# An antibody Fv against the strand and helix surface of an Aminicenantes cytotoxin

The surface covered by this antibody combined an exposed strand and its neighbouring loops with a helical face, where hydrophobic side chains lay among lysines and an arginine. It belonged to a cytotoxin from unclassified Candidatus Aminicenantes, and the sequence used may represent just one domain of that protein. All structures and binding effects described here came from computation, and none was measured.

Target sequence: MRSKEPLKLTLTERFKKSALELGPEERAKLKKQIGLLAADPRHPSLRVKKIKGTGSIFEARVDRDIRFTFEFGGRYEIILRVVGPHDPTLKKP

Starting Fv: VH: QVQLVQSGAEVKKPGSSVKVSCEASGVSFRTYDISWVRQAPGQGLEWMGGIIIILDFENYAQKFQGRVTITADGLTSTVYMELSRLRSEDTAVYFCARVGTGGERSLYALDIWGQGTMVTVSA VL: DIQMTQSPSSLSASVGDRVTITCRASQSINNELNWYQQKPGKAPSLLIFSASSLQSGVPSRFSGSGSGTDFTLTISSLQPEDFATYYCQQSGYIQVTFGQGTKVEIK

Residues are numbered sequentially along each chain, without an antibody numbering scheme. Antibody residues are marked heavy or light, and all others belong to the target.

In the starting model, CDR-H1 and CDR-H2 met the helices, around K16, A19, L20, R27, L30, K31 and I34. CDR-H3 ran alongside the strand from K8 to L11 and on to E13. The light chain covered E5, P6, K8 and Y76. Each variant carried a single mutation made on the running best and was compared with it.

## CDR-H1 and CDR-H2 on the helical face

Heavy T31→D came out far behind the starting design in the prediction. The threonine, in CDR-H1, had packed against K16 and L20 while its backbone hydrogen-bonded to K16. The variant yielded no reliable pose, so its contacts could not be read. An aspartate near a lysine might look attractive, but K16 already had a salt-bridge partner in heavy D33. The mutation probably traded useful nonpolar surface for a charge that was costly to bury beside L20.

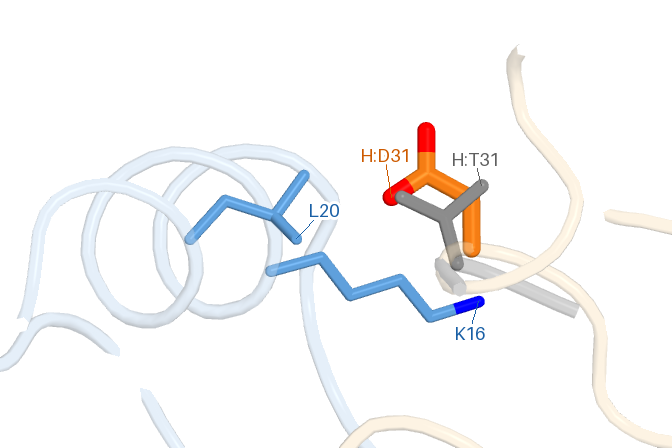
Heavy T31→D beside target K16 and L20, with the old side chain in gray, the new one in orange and target residues in blue. Throughout, dashed lines are the polar contacts of just the one model drawn; the text goes by what most predictions agree on, which may be fewer bonds.

Heavy I54→V was predicted to improve binding and became the running best. In CDR-H2, the isoleucine had rested on A19, L20 and R27. Valine, which is also β-branched but one carbon smaller, kept A19 and L20 and no longer reached R27. Since the gain came with less contact at this position, a plausible reading was that the smaller side chain let the loop settle more comfortably against the helices.

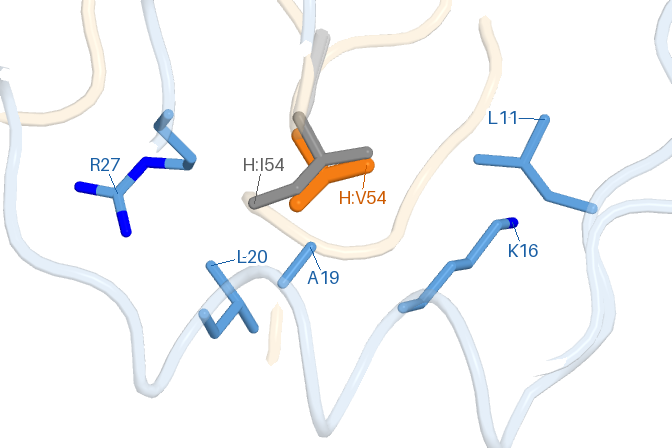
Heavy I54→V with target L11, K16, A19, L20 and R27.

Heavy V54→P fell far behind in the prediction, and valine stayed. The packing on A19 and L20 gave way to a complex that could not be modelled with confidence. Proline is about as large as valine and also nonpolar, but its ring restricts the backbone and removes the amide hydrogen. It may have distorted a loop that also had to position heavy L55, D56 and F57.

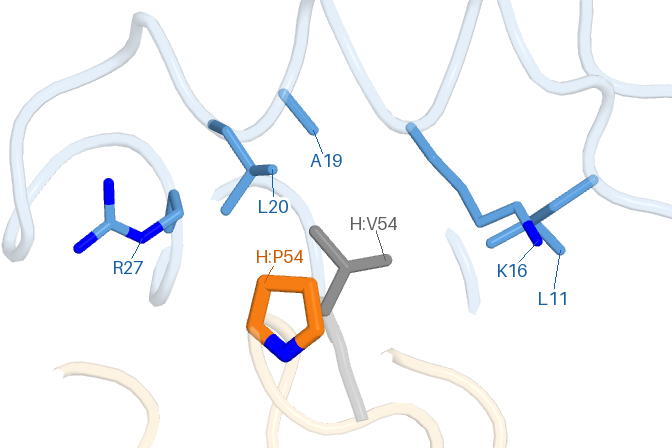
Heavy V54→P with target L11, K16, A19, L20 and R27.

## CDR-H3 near the end of the strand

Heavy S106→K was predicted to impair binding and was not kept. The serine had formed a main-chain hydrogen bond with the backbone of L11, along with a hydrogen bond to K16. Lysine held no consistent contact with the target. A long, positive side chain so close to K16 was probably hard to accommodate, and displacing the residue would explain why even the backbone bond disappeared.

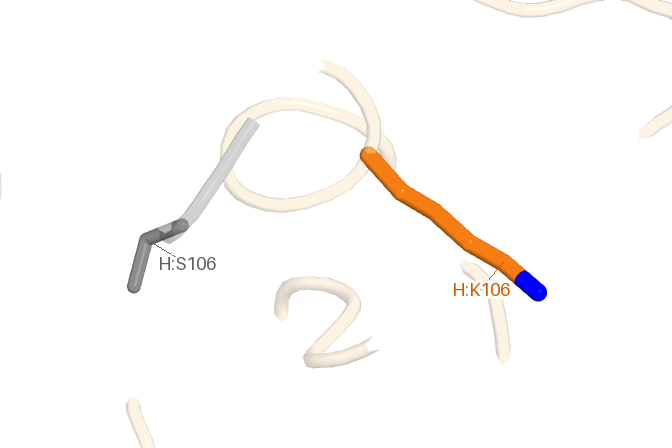
Heavy S106→K, with the old binder laid onto the new pose and no target residue near enough to be drawn.

With heavy T101→D, the design again came out behind the running best in the prediction. The threonine had only grazed E13, whereas the aspartate placed a negative charge close to that glutamate. Repulsion between the two carboxylates, with no new contact to offset it, was the likely cost.

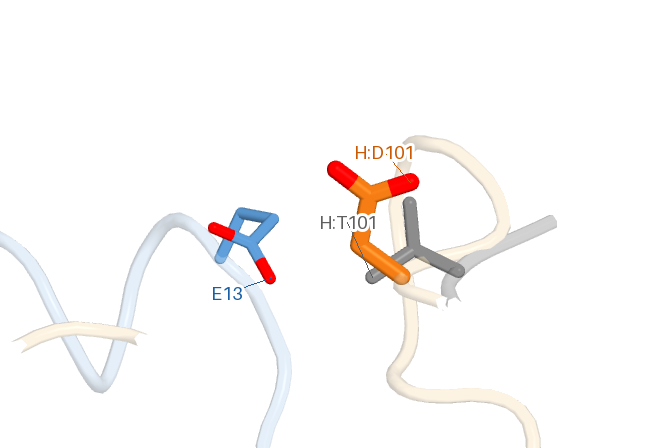
Heavy T101→D next to target E13.

Heavy T101→Y was also predicted to impair binding, so threonine remained. In place of the faint contact with E13, tyrosine packed against K16 and hydrogen-bonded to it. These apparently favorable contacts did not explain the loss. The ring may have crowded a lysine already engaged by CDR-H1, and the two substitutions together suggested that a small, neutral residue suited this position.

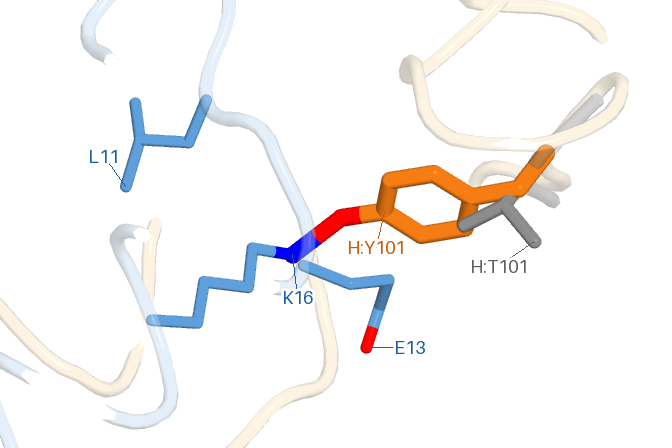
Heavy T101→Y with target L11, E13 and K16.

## CDR-L3 at K8

The prediction put light S91→G behind the running best. Serine and glycine both made the same backbone hydrogen bond to K8, so the target contacts offered no explanation. Glycine permits many more backbone conformations, and it may have left CDR-L3 less well organized for binding. The serine was retained.

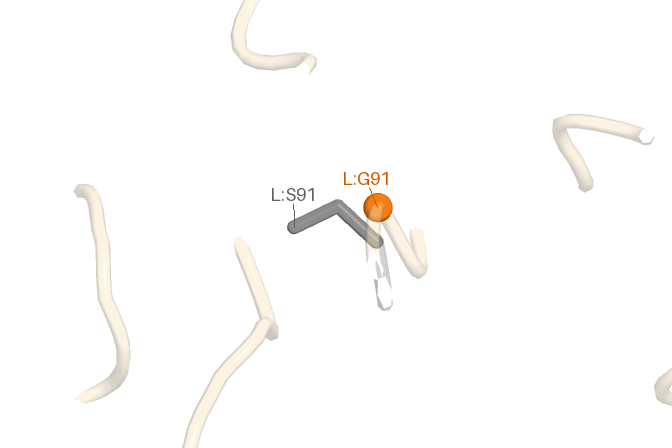
Light S91→G, with no target residue close enough to appear.

## CDR-H2 at K31 and the hydrophobic patch

Heavy D56→V was predicted to weaken binding and was dropped. Aspartate had held K31 through both a salt bridge and a backbone hydrogen bond, and valine preserved only the latter. The neighbours shifted too, with heavy V54 gaining contact with K16 and heavy L55 losing its packing on L11. The carboxylate therefore seemed to serve both as a counter-charge for K31 and as an aid to seating the loop.

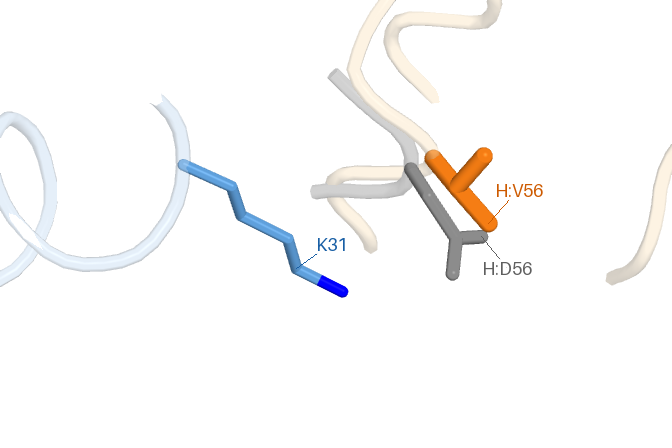
Heavy D56→V opposite target K31.

Heavy L55→Q came out far behind in the prediction, leaving leucine in place. That leucine had reached into a hydrophobic patch formed by L11, F15, L30 and I34, where strand and helices meet. With glutamine, no dependable pose emerged. Its side chain would presumably have carried a polar amide deep among residues whose side chains could not replace the hydrogen bonds it makes with water.

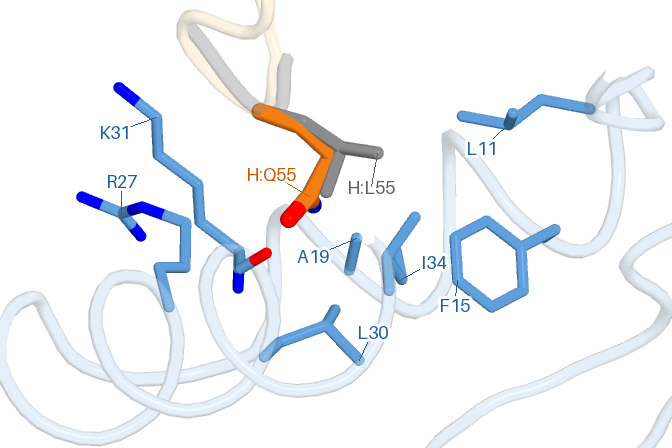
Heavy L55→Q among target L11, F15, A19, R27, L30, K31 and I34.

## CDR-H3 across the strand

Heavy R105→K left predicted binding about the same, and the running best kept its arginine. In that design the arginine packed on I79, while the lysine lay on T10 and T12. Both residues have a long aliphatic stem and a positive tip, so either could apparently rest on this face of the sheet. The guanidinium group itself did not seem essential.

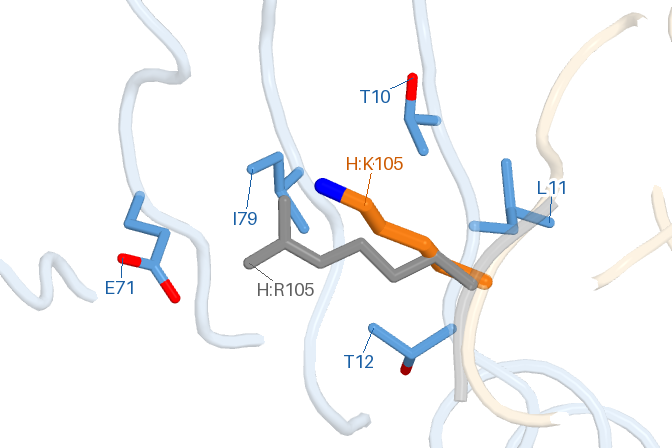
Heavy R105→K with target T10, L11, T12, E71 and I79.

## CDR-H2 beside A19 and L20

Heavy V54→L came out behind in the prediction and was not carried forward. Leucine kept the valine's contacts with A19 and L20 and added packing on K16, yet the wider reach brought no benefit. Alongside the isoleucine and proline results, this suggested a snug site that suited a compact hydrophobic side chain on an ordinary backbone.

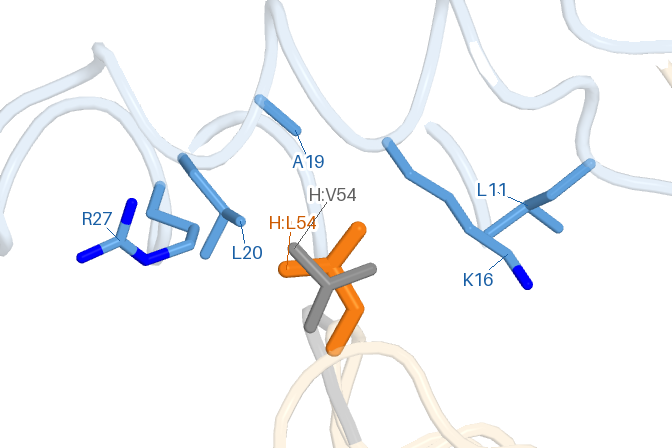
Heavy V54→L with target L11, K16, A19, L20 and R27.

## Along the strand, from P6 to T12

Light I94→V came out ahead in the prediction and joined heavy V54 in the running best. This CDR-L3 isoleucine had packed on P6, L7 and K8, whereas valine packed only on K8 in the variant's model. The contacts alone did not account for the improvement. Less bulk may have allowed the loop to sit more easily against the target's N-terminal segment.

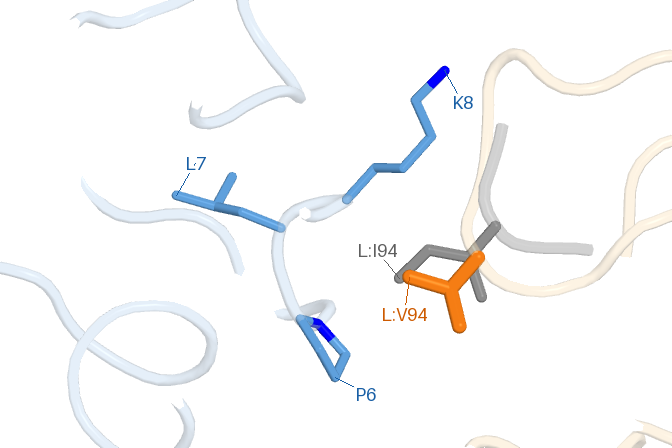
Light I94→V beside target P6, L7 and K8.

Heavy R105→D was predicted to impair binding, and arginine stayed. In the running best it now spanned T10, T12 and I79, but aspartate found no stable contact. Both flanking main-chain hydrogen bonds were lost as well, heavy E104 to E13 and heavy S106 to L11. Given that lysine had been tolerated, the loop seemed to depend on a long, positive side chain here. Aspartate lacked the reach and brought a negative charge toward a region containing E77, which had formed a salt bridge with the arginine in the starting model.

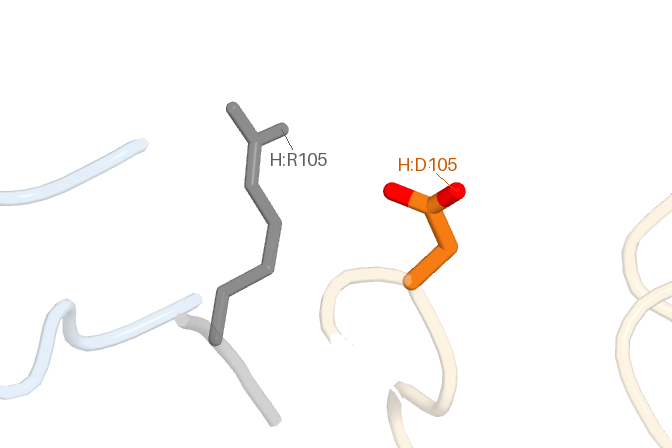
Heavy R105→D, with the old binder superimposed on the new pose and no target residue within drawing range.

## CDR-L3 at Y76

Light Y93→R was predicted to improve binding and was carried forward with the two valines. Tyrosine had packed on Y76, and arginine did the same. A guanidinium group can stack on an aromatic ring, and its positive charge may have suited the acidic neighbourhood of E5 and E77. No new salt bridge appeared, however, so that explanation remained tentative.

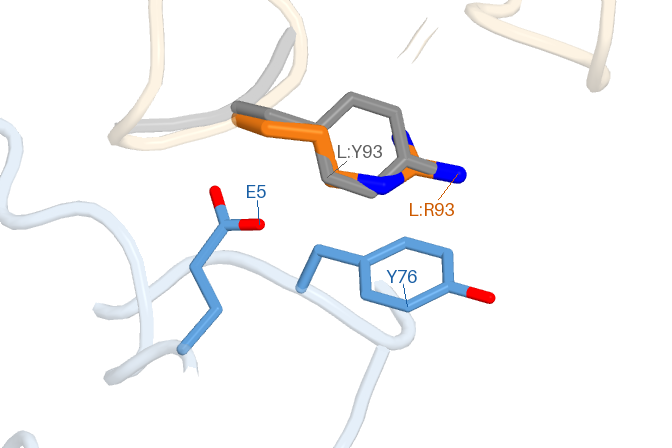
Light Y93→R with target E5 and Y76.

## The heavy-chain loops around L11 and E13

Heavy I52→N came out behind in the prediction and was discarded. The CDR-H2 isoleucine had packed on L9 and L11, but asparagine only brushed L11. Nearby, heavy V54 lost A19 and picked up K16. A polar amide was probably a poor partner for the two leucines, and the weakened packing appeared to let the loop slip.

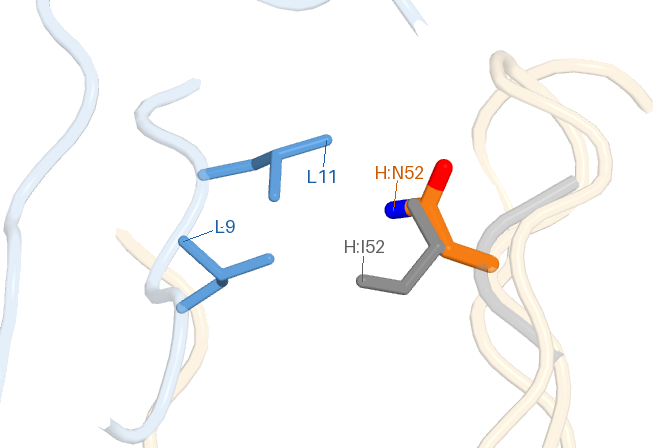
Heavy I52→N against target L9 and L11.

Heavy G103→Y made no clear difference to predicted binding, so glycine remained. The glycine had made only marginal contact with E13, and tyrosine made no lasting contact with the target. The ring most likely pointed away from the interface, where it neither helped nor interfered.

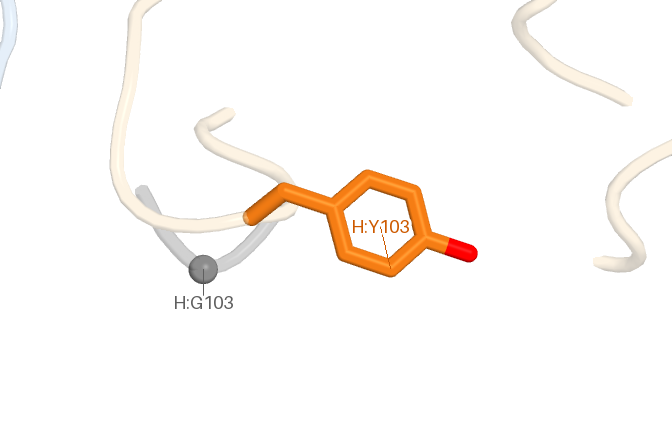
Heavy G103→Y, with no target residue near enough to be shown.

Heavy E104→Y likewise came out about level in the prediction and was not adopted. Both residues formed the same backbone-to-backbone hydrogen bond with E13. Because that interaction used only main-chain atoms, it could evidently survive the exchange of an acid for an aromatic ring.

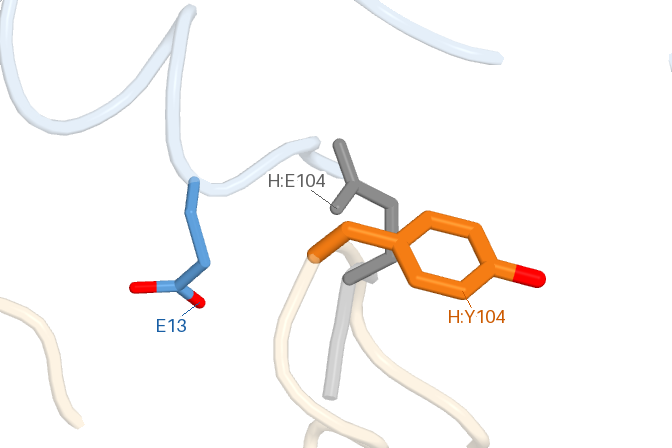
Heavy E104→Y alongside target E13.

For heavy L55→T, predicted binding was essentially unchanged, and leucine was retained. Threonine packed only on I34, giving up L11, F15 and L30. The contacts did not explain why this cost so little, but filling the patch was evidently not a strict requirement. Short, β-branched threonine may have stayed at the rim with its hydroxyl accessible to water, whereas the longer glutamine would have pushed its polar end inside.

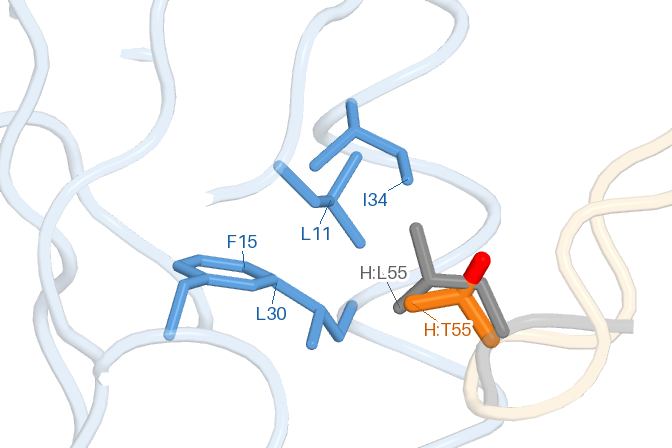
Heavy L55→T with target L11, F15, L30 and I34.

## The assembled interface

The best design overall carried heavy I54→V / light Y93→R / light I94→V, and it came out far ahead of the starting Fv in the prediction.

Final Fv: VH: QVQLVQSGAEVKKPGSSVKVSCEASGVSFRTYDISWVRQAPGQGLEWMGGIIIVLDFENYAQKFQGRVTITADGLTSTVYMELSRLRSEDTAVYFCARVGTGGERSLYALDIWGQGTMVTVSA VL: DIQMTQSPSSLSASVGDRVTITCRASQSINNELNWYQQKPGKAPSLLIFSASSLQSGVPSRFSGSGSGTDFTLTISSLQPEDFATYYCQQSGRVQVTFGQGTKVEIK

Its interface was modelled with confidence. CDR-H2 covered the hydrophobic patch, with heavy F57 packing on L9, I34 and G35. CDR-H3 kept its main-chain bonds to L11 and E13, and heavy Y108 hydrogen-bonded to the backbone of L9. Light V94 now packed on E5, P6 and K8, and both it and light Q95 made backbone hydrogen bonds to E5.

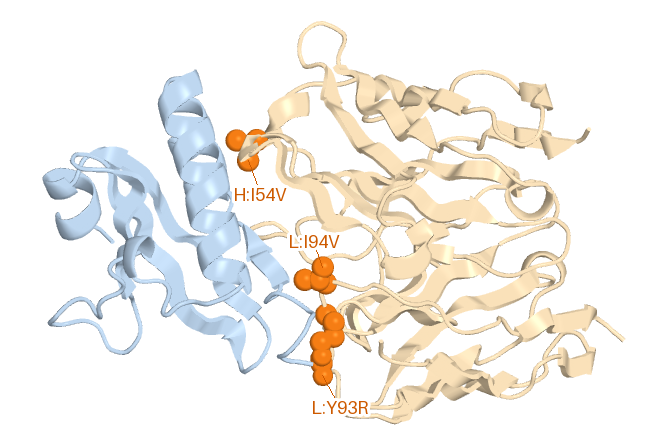
The whole final complex, with the target in pale blue, the binder in pale orange and side chains that differ from the start as orange spheres.

## What this target wanted from a binder

On the helical face and adjoining strand, the predictions favored well-fitted hydrophobic residues: isoleucine at heavy 52, valine at heavy 54, and leucine at heavy 55, where threonine was also tolerated. They favored threonine at heavy 31 and an aspartate at heavy 56 to pair with K31. Heavy D33 and light E32 supplied counter-charges for K16 and K8, though neither was varied.

Along the strand, the predictions favored preserving the backbone bonds of CDR-H3, with arginine or lysine at heavy 105, serine at heavy 106 and threonine at heavy 101. Heavy 103 and 104 each accepted tyrosine without gain. In CDR-L3, the preferred residues were serine at light 91, arginine at light 93 and valine at light 94.

The changes to avoid, as predicted, were aspartate at heavy 31, 101 or 105, polar amides at heavy 52 or 55, and lysine at heavy 106. Proline at heavy 54 and glycine at light 91 were also disfavored, as was extra bulk at heavy 54 or 101, even when it added contacts.